Student: The target is acyl-ACP--UDP-N-acetylglucosamine O-acyltransferase from Verrucomicrobiota: MADIHPTAIVSSEAKIAPDVVIGAYAIVEGSVEIGAGSRLESHSIVKEGARLGEGVTIGNFAVISGLPQDLSFDASTPTIARIGKGTTVREGVTVNRATKEGKETVVGEDCFLMAEAHVGHDCQVGSNVVIGNSSLLGGHVFVGDRTFIGGGAAVHQFCRVGEGVMFGGQSTTTMDVAPFTMFAERNALFGLNLVGLRRRGFSRDTIAMLQRCYRSVFMGTGNVRRLAEELLAGEYGEREETRRFLEFFAGGSRGFAKPGRGA

The starting nanobody is: DVQLVESGGGLVQPGGSLRLSCAASGFLDIGYEQGWFRQAPGKEREFIGSIWLITGATFYAVSEKGRFTISRDNSKNTLYLQMNSLRPEDTAVYYCAAYLLGSPEDNDYWGQGTLVTVSS

Predicted complex (target, then binder):
Amino acid sequence: MADIHPTAIVSSEAKIAPDVVIGAYAIVEGSVEIGAGSRLESHSIVKEGARLGEGVTIGNFAVISGLPQDLSFDASTPTIARIGKGTTVREGVTVNRATKEGKETVVGEDCFLMAEAHVGHDCQVGSNVVIGNSSLLGGHVFVGDRTFIGGGAAVHQFCRVGEGVMFGGQSTTTMDVAPFTMFAERNALFGLNLVGLRRRGFSRDTIAMLQRCYRSVFMGTGNVRRLAEELLAGEYGEREETRRFLEFFAGGSRGFAKPGRGA
Amino acid sequence: DVQLVESGGGLVQPGGSLRLSCAASGFLDIGYEQGWFRQAPGKEREFIGSIWLITGATFYAVSEKGRFTISRDNSKNTLYLQMNSLRPEDTAVYYCAAYLLGSPEDNDYWGQGTLVTVSS
């Protein structure tokens, strides 16, 4: 049975699973689903269209499923913001719902959104992602699994940040960021995220193959997309990790961050 | 600073089970990840699995899927590795490690290791 503080304002239309805790002065609107074991801290706001998985924590003053910051958006449009199982959302975080009927802004499982982070409308954030304090994702941003975004960072709308990226604090991208890389400053790569790859148990052979892919794509002559396509046709397309790295270059609309000056 | 001490190693028959412990002294911030690694004679140290203290999420090497389970008792500041269906190939020195999540620096804490021997 849910434990709802008497001062909370909870719509009778909300679907609240057992063992949910709703703190003082929290607000839960209609067309909201909250999975078992989730906790809404005092003064949190879960607006229409929110879908919270099991064991989700929504911190004080966070707003989930707020309206897209798009002047043309019709507020009556039924769109969704989804927070995956086990994700923690800290104080003052904002997650906007999607802009098109039936579409969803998604934050995956076991993520940690630090205080004052913003997830813009239509973002697709993977699982096991950390978004540092006051970091901003513009609309339609993709973030791959196990990426760490440091505090005060900014990701321009429509950009993709690949899986396993170490995205430096107070850094900005207006371009796509390749998986398994270290990103910092503005649109700059500083090699592979080697420490992160080792901590994930990537073998020395796999890391060496990824390093060769990185050098071939970014330091080779010609178009990054074409170079990656050529590598996929060979041995690097046969190993899952290098295939995932190379396939990244087939998508996106923002171009790709490249090794920084002097890198 | 942090010190890590593994225990629970020993001799076990193939097909058996063993639970390793890693007691941490000192403070481990929730920003840390703790992991289990092993090193067989003549081989490089290999990753077994880890846990993110910040979320409780666990991660495992593909080869260890389904046989090993990582858990943590926060009140005892102790990390566990439950190993089932043990094979002679699992014979190794088992290490626990702690490292700051999201740090690019290679400044991990390591225990001294505990020997596991799987043999008839």

Tutor: Every structure and binding effect we discuss is computed, not measured in a laboratory.

Student: Numbering sequentially along each chain, the first step swaps the binder's isoleucine 54 to valine in CDR2. Ile54 rests against the target's Phe112. Suppose I claim the variant binds better. Do you agree?

Tutor: I disagree; it's predicted to bind worse, so the starting design remains the current lead. Valine still meets Phe112, but probably covers the ring less well with one carbon fewer. Contacts also shift elsewhere: CDR3 loses backbone hydrogen bonds to target Arg199 and gains a salt bridge to Arg198.

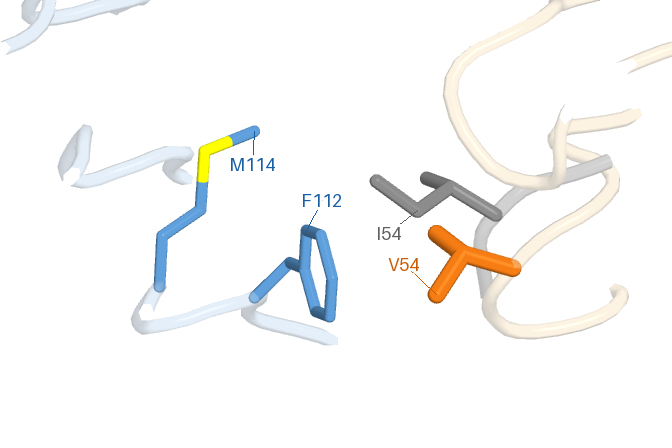
Isoleucine 54 to valine near target Phe112 and Met114, with the old side chain gray, the new one orange and target residues blue. In every panel, a dashed line is a polar contact in that particular model; the text goes by what most predictions agree on, which may be fewer bonds.

Student: In CDR3, Leu100's backbone hydrogen-bonds to target Arg199. If the leucine 100 to lysine variant were built, would it beat the current lead?

Tutor: Most likely, yes, going by the prediction, so Lys100 is carried forward. It makes no lasting target contact, though the binder's Phe47 now leans on Arg199. The contacts don't clearly explain the gain.

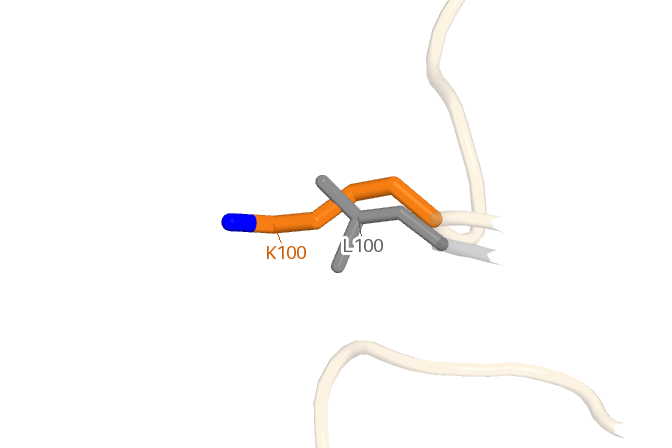
Leucine 100 to lysine, with no target residue close enough to draw.

Student: Would isoleucine 54 to phenylalanine, at that contact with target Phe112, disrupt binding?

Tutor: Yes, predicted binding suffers badly, and no reliable bound arrangement emerges. With valine also falling short, this greasy spot seems to suit isoleucine's size and shape.

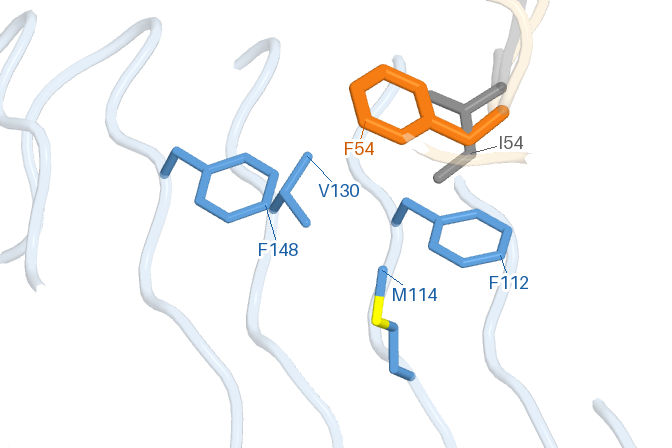
Isoleucine 54 to phenylalanine, with target Phe112, Met114, Val130 and Phe148.

Student: Next come glutamine 34 to methionine in CDR1 and serine 103 to aspartate in CDR3. Gln34 has no persistent target contact, and Ser103 grazes target Met166 and Val195. I claim the pair improves binding. Agree or disagree?

Tutor: Agree, it's predicted to bind better, and both swaps join the current lead. Met34 stays off the target, while Asp103's backbone hydrogen-bonds to target Arg199. The binder's Phe47 and Pro104 lose their packing against Arg199 and Met166, respectively. A negative charge plausibly suits this arginine-rich stretch, but neither swap can take the credit alone.

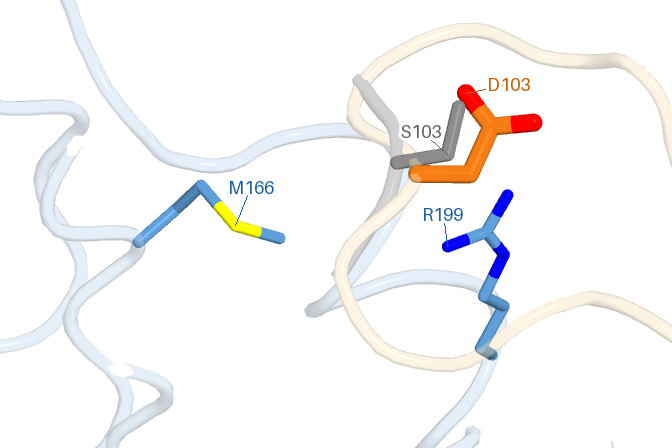
Serine 103 to aspartate, with target Met166 and Arg199.

Student: Phe59 in CDR2 lies against target Asn128 and Arg146. Would a variant with phenylalanine 59 to alanine outdo the current lead?

Tutor: Probably not; it's predicted to fall far short, and can't be placed on the target with confidence. Alanine's methyl group presumably can't replace the ring's broad packing surface.

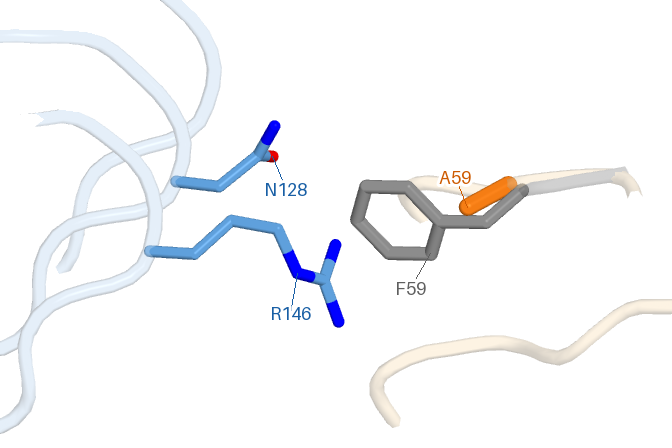
Phenylalanine 59 to alanine, with target Asn128 and Arg146.

Student: Gly102 in CDR3 just brushes target Phe148 and Met166. Would glycine 102 to tyrosine disrupt binding?

Tutor: Yes, severely in the prediction, leaving no trustworthy pose. There may be no room for a ring, or the loop may need a backbone bend that glycine adopts easily.

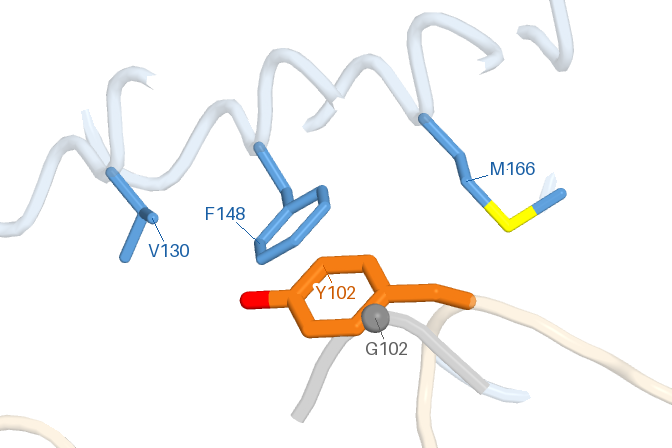
Glycine 102 to tyrosine, with target Val130, Phe148 and Met166.

Student: Now take tryptophan 52 to threonine with alanine 57 to phenylalanine, both in CDR2. Trp52 sits against target Asn128 and Val130, and Ala57 against Asp110. Say I call this a better binder. Do you agree?

Tutor: I disagree; computed binding is far worse, and the placement is uncertain. Threonine may be too short to reach, or phenylalanine may crowd Asp110. This step can't separate the two.

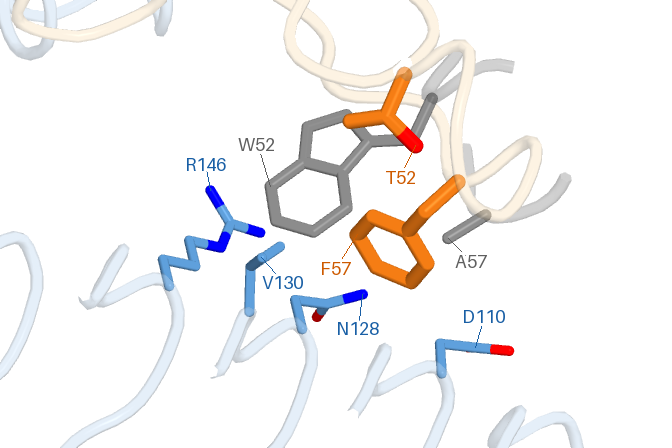
Tryptophan 52 to threonine and alanine 57 to phenylalanine, with target Asp110, Asn128, Val130 and Arg146.

Student: What about phenylalanine 59 to tyrosine with proline 104 to lysine? Phe59 covers target Asn128 and Arg146, while Pro104 in CDR3 skims Met166, Met182 and Val195. If built, would that beat the current lead?

Tutor: Probably not; it's expected to trail by a long way, with no dependable pose. The added hydroxyl might not fit, or lysine might loosen the loop and put charge against a greasy patch. Either swap could be responsible.

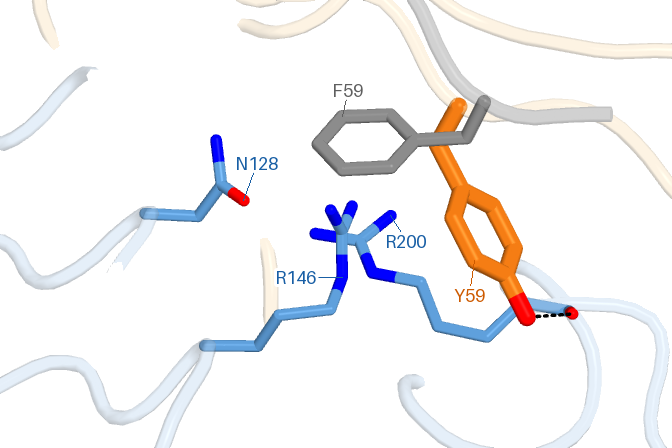
Phenylalanine 59 to tyrosine, with target Asn128, Arg146 and Arg200.

Student: Leu101 in CDR3 presses on target Phe148. Would leucine 101 to glutamine disrupt binding?

Tutor: Yes, modelled binding drops sharply, and no convincing complex emerges. A polar amide is probably a poor substitute for leucine's hydrocarbon against an aromatic ring.

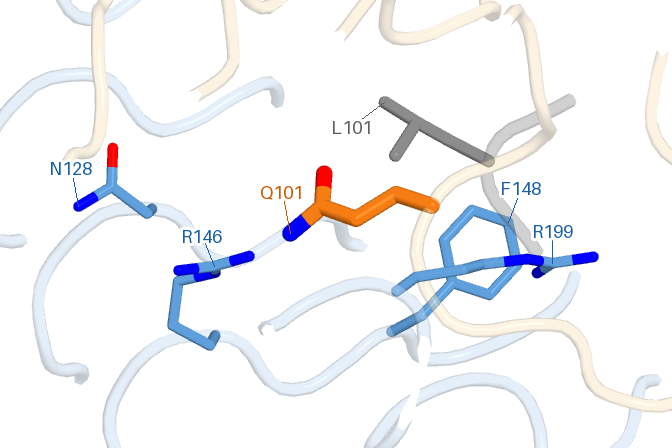
Leucine 101 to glutamine, laid onto the earlier design's pose, with target Asn128, Arg146, Phe148 and Arg199.

Student: Back to Trp52, which rests on target Asn128 and Val130. My claim is that tryptophan 52 to aspartate binds better. Agree or disagree?

Tutor: Disagree; it's predicted to be much worse, with no settled position on the target. Aspartate is short, like threonine, and its charge may be repelled by the target's nearby Asp110.

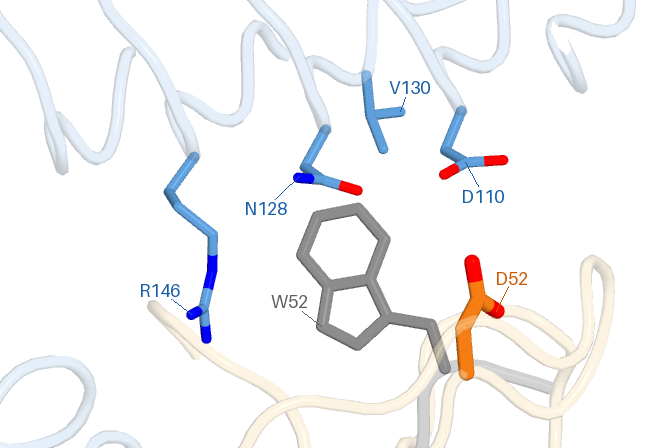
Tryptophan 52 to aspartate, laid onto the earlier design's pose, with target Asp110, Asn128, Val130 and Arg146.

Student: Pro104 only lightly touches target Met166, Met182 and Val195. Assuming proline 104 to isoleucine were made, would it overtake the current lead?

Tutor: Probably not; the prediction puts it far behind. Isoleucine does pack against both methionines, so the contacts don't explain the loss. Proline's rigid ring may hold CDR3 in shape, which would also fit the variant carrying lysine here.

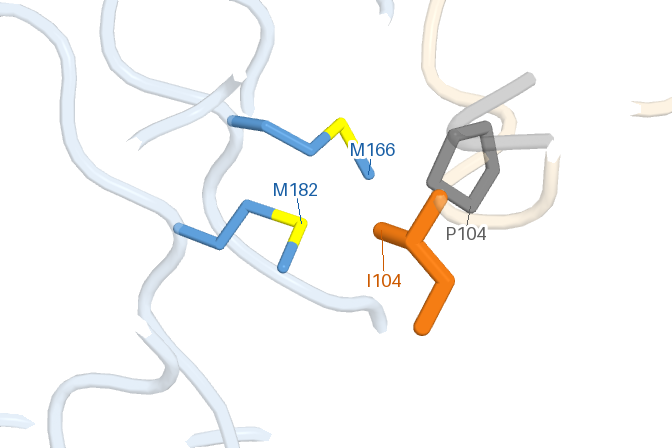
Proline 104 to isoleucine, with target Met166 and Met182.

Student: Tyr99 in CDR3 lies along target Arg199 and hydrogen-bonds to its backbone. Would tyrosine 99 to serine disrupt binding?

Tutor: Yes, the predicted loss is large, and the pose becomes unreliable. Serine keeps a hydroxyl, but likely lacks the reach for that bond and the surface to support the arginine.

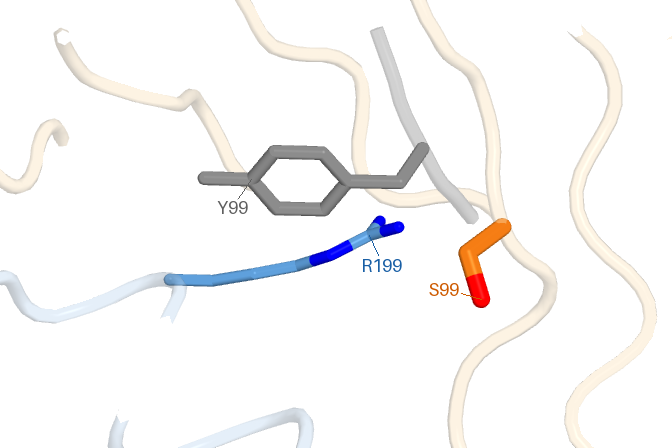
Tyrosine 99 to serine, with target Arg199.

Student: Then consider tyrosine 99 to tryptophan, at that same Arg199 contact, with aspartate 106 to isoleucine. Asp106 in CDR3 hardly reaches target Val195. Would you agree that this binds better?

Tutor: No; it's computed to bind far worse, with no clear docking position. Tryptophan is aromatic but bulkier and lacks the hydroxyl, so tyrosine's exact geometry may matter. Losing a negative charge near the target's arginines could also be the cause.

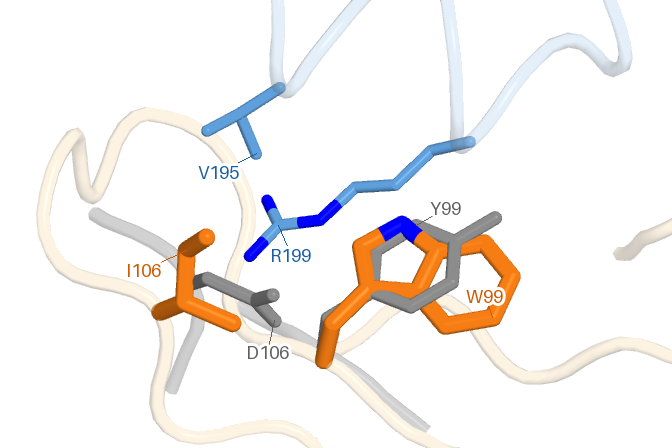
Tyrosine 99 to tryptophan and aspartate 106 to isoleucine, with target Val195 and Arg199.

Student: The current lead still has Trp52 against target Asn128 and Val130. If tryptophan 52 to arginine were built, would it bind better?

Tutor: Most likely, yes; the predicted gain is large, and the swap is kept. Arg52 hydrogen-bonds to the backbone of Asn128, despite sitting near the like charge of target Arg146. A long, flexible donor probably reaches where threonine and aspartate can't, and target Asp110 may ease the repulsion.

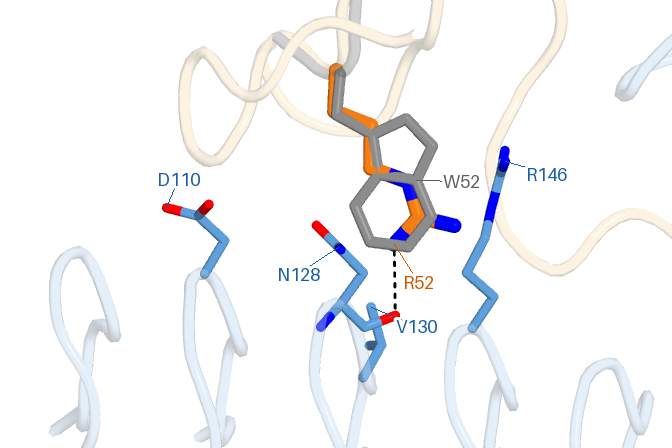
Tryptophan 52 to arginine, with target Asp110, Asn128, Val130 and Arg146.

Student: Which design comes out best overall?

Tutor: The one carrying Met34, Arg52, Lys100 and Asp103. It's predicted to bind far better than the start, with a confidently modelled interface: DVQLVESGGGLVQPGGSLRLSCAASGFLDIGYEMGWFRQAPGKEREFIGSIRLITGATFYAVSEKGRFTISRDNSKNTLYLQMNSLRPEDTAVYYCAAYKLGDPEDNDYWGQGTLVTVSS

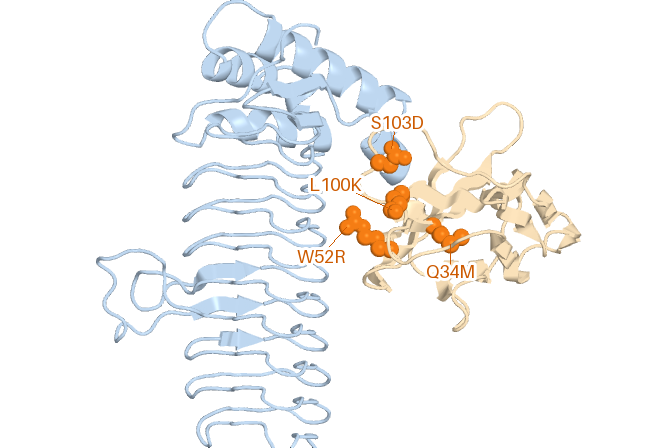
The whole final complex, with the target pale blue, the binder pale orange and side chains that differ from the start as orange spheres.

Student: So what does this target want from a binder?

Tutor: The predictions favor closely fitted hydrophobic side chains: the binder's Ile54 on target Phe112, Leu101 on Phe148, and Phe59 across Asn128 and Arg146. They favor arginine's long hydrogen-bond donor at binder position 52, and tyrosine at 99 against target Arg199, which the binder's Asp103 and Glu105 backbones also hold. The binder's acidic Glu33, Glu44 and Asp108 pair with target Arg146, Arg204 and Arg199, respectively, though no step tests them.

On the binder, the predictions argue against short side chains at 52, 59 or 99, resizing Ile54, making Leu101 polar, or replacing Gly102 and Pro104, which touch little but may shape the loop.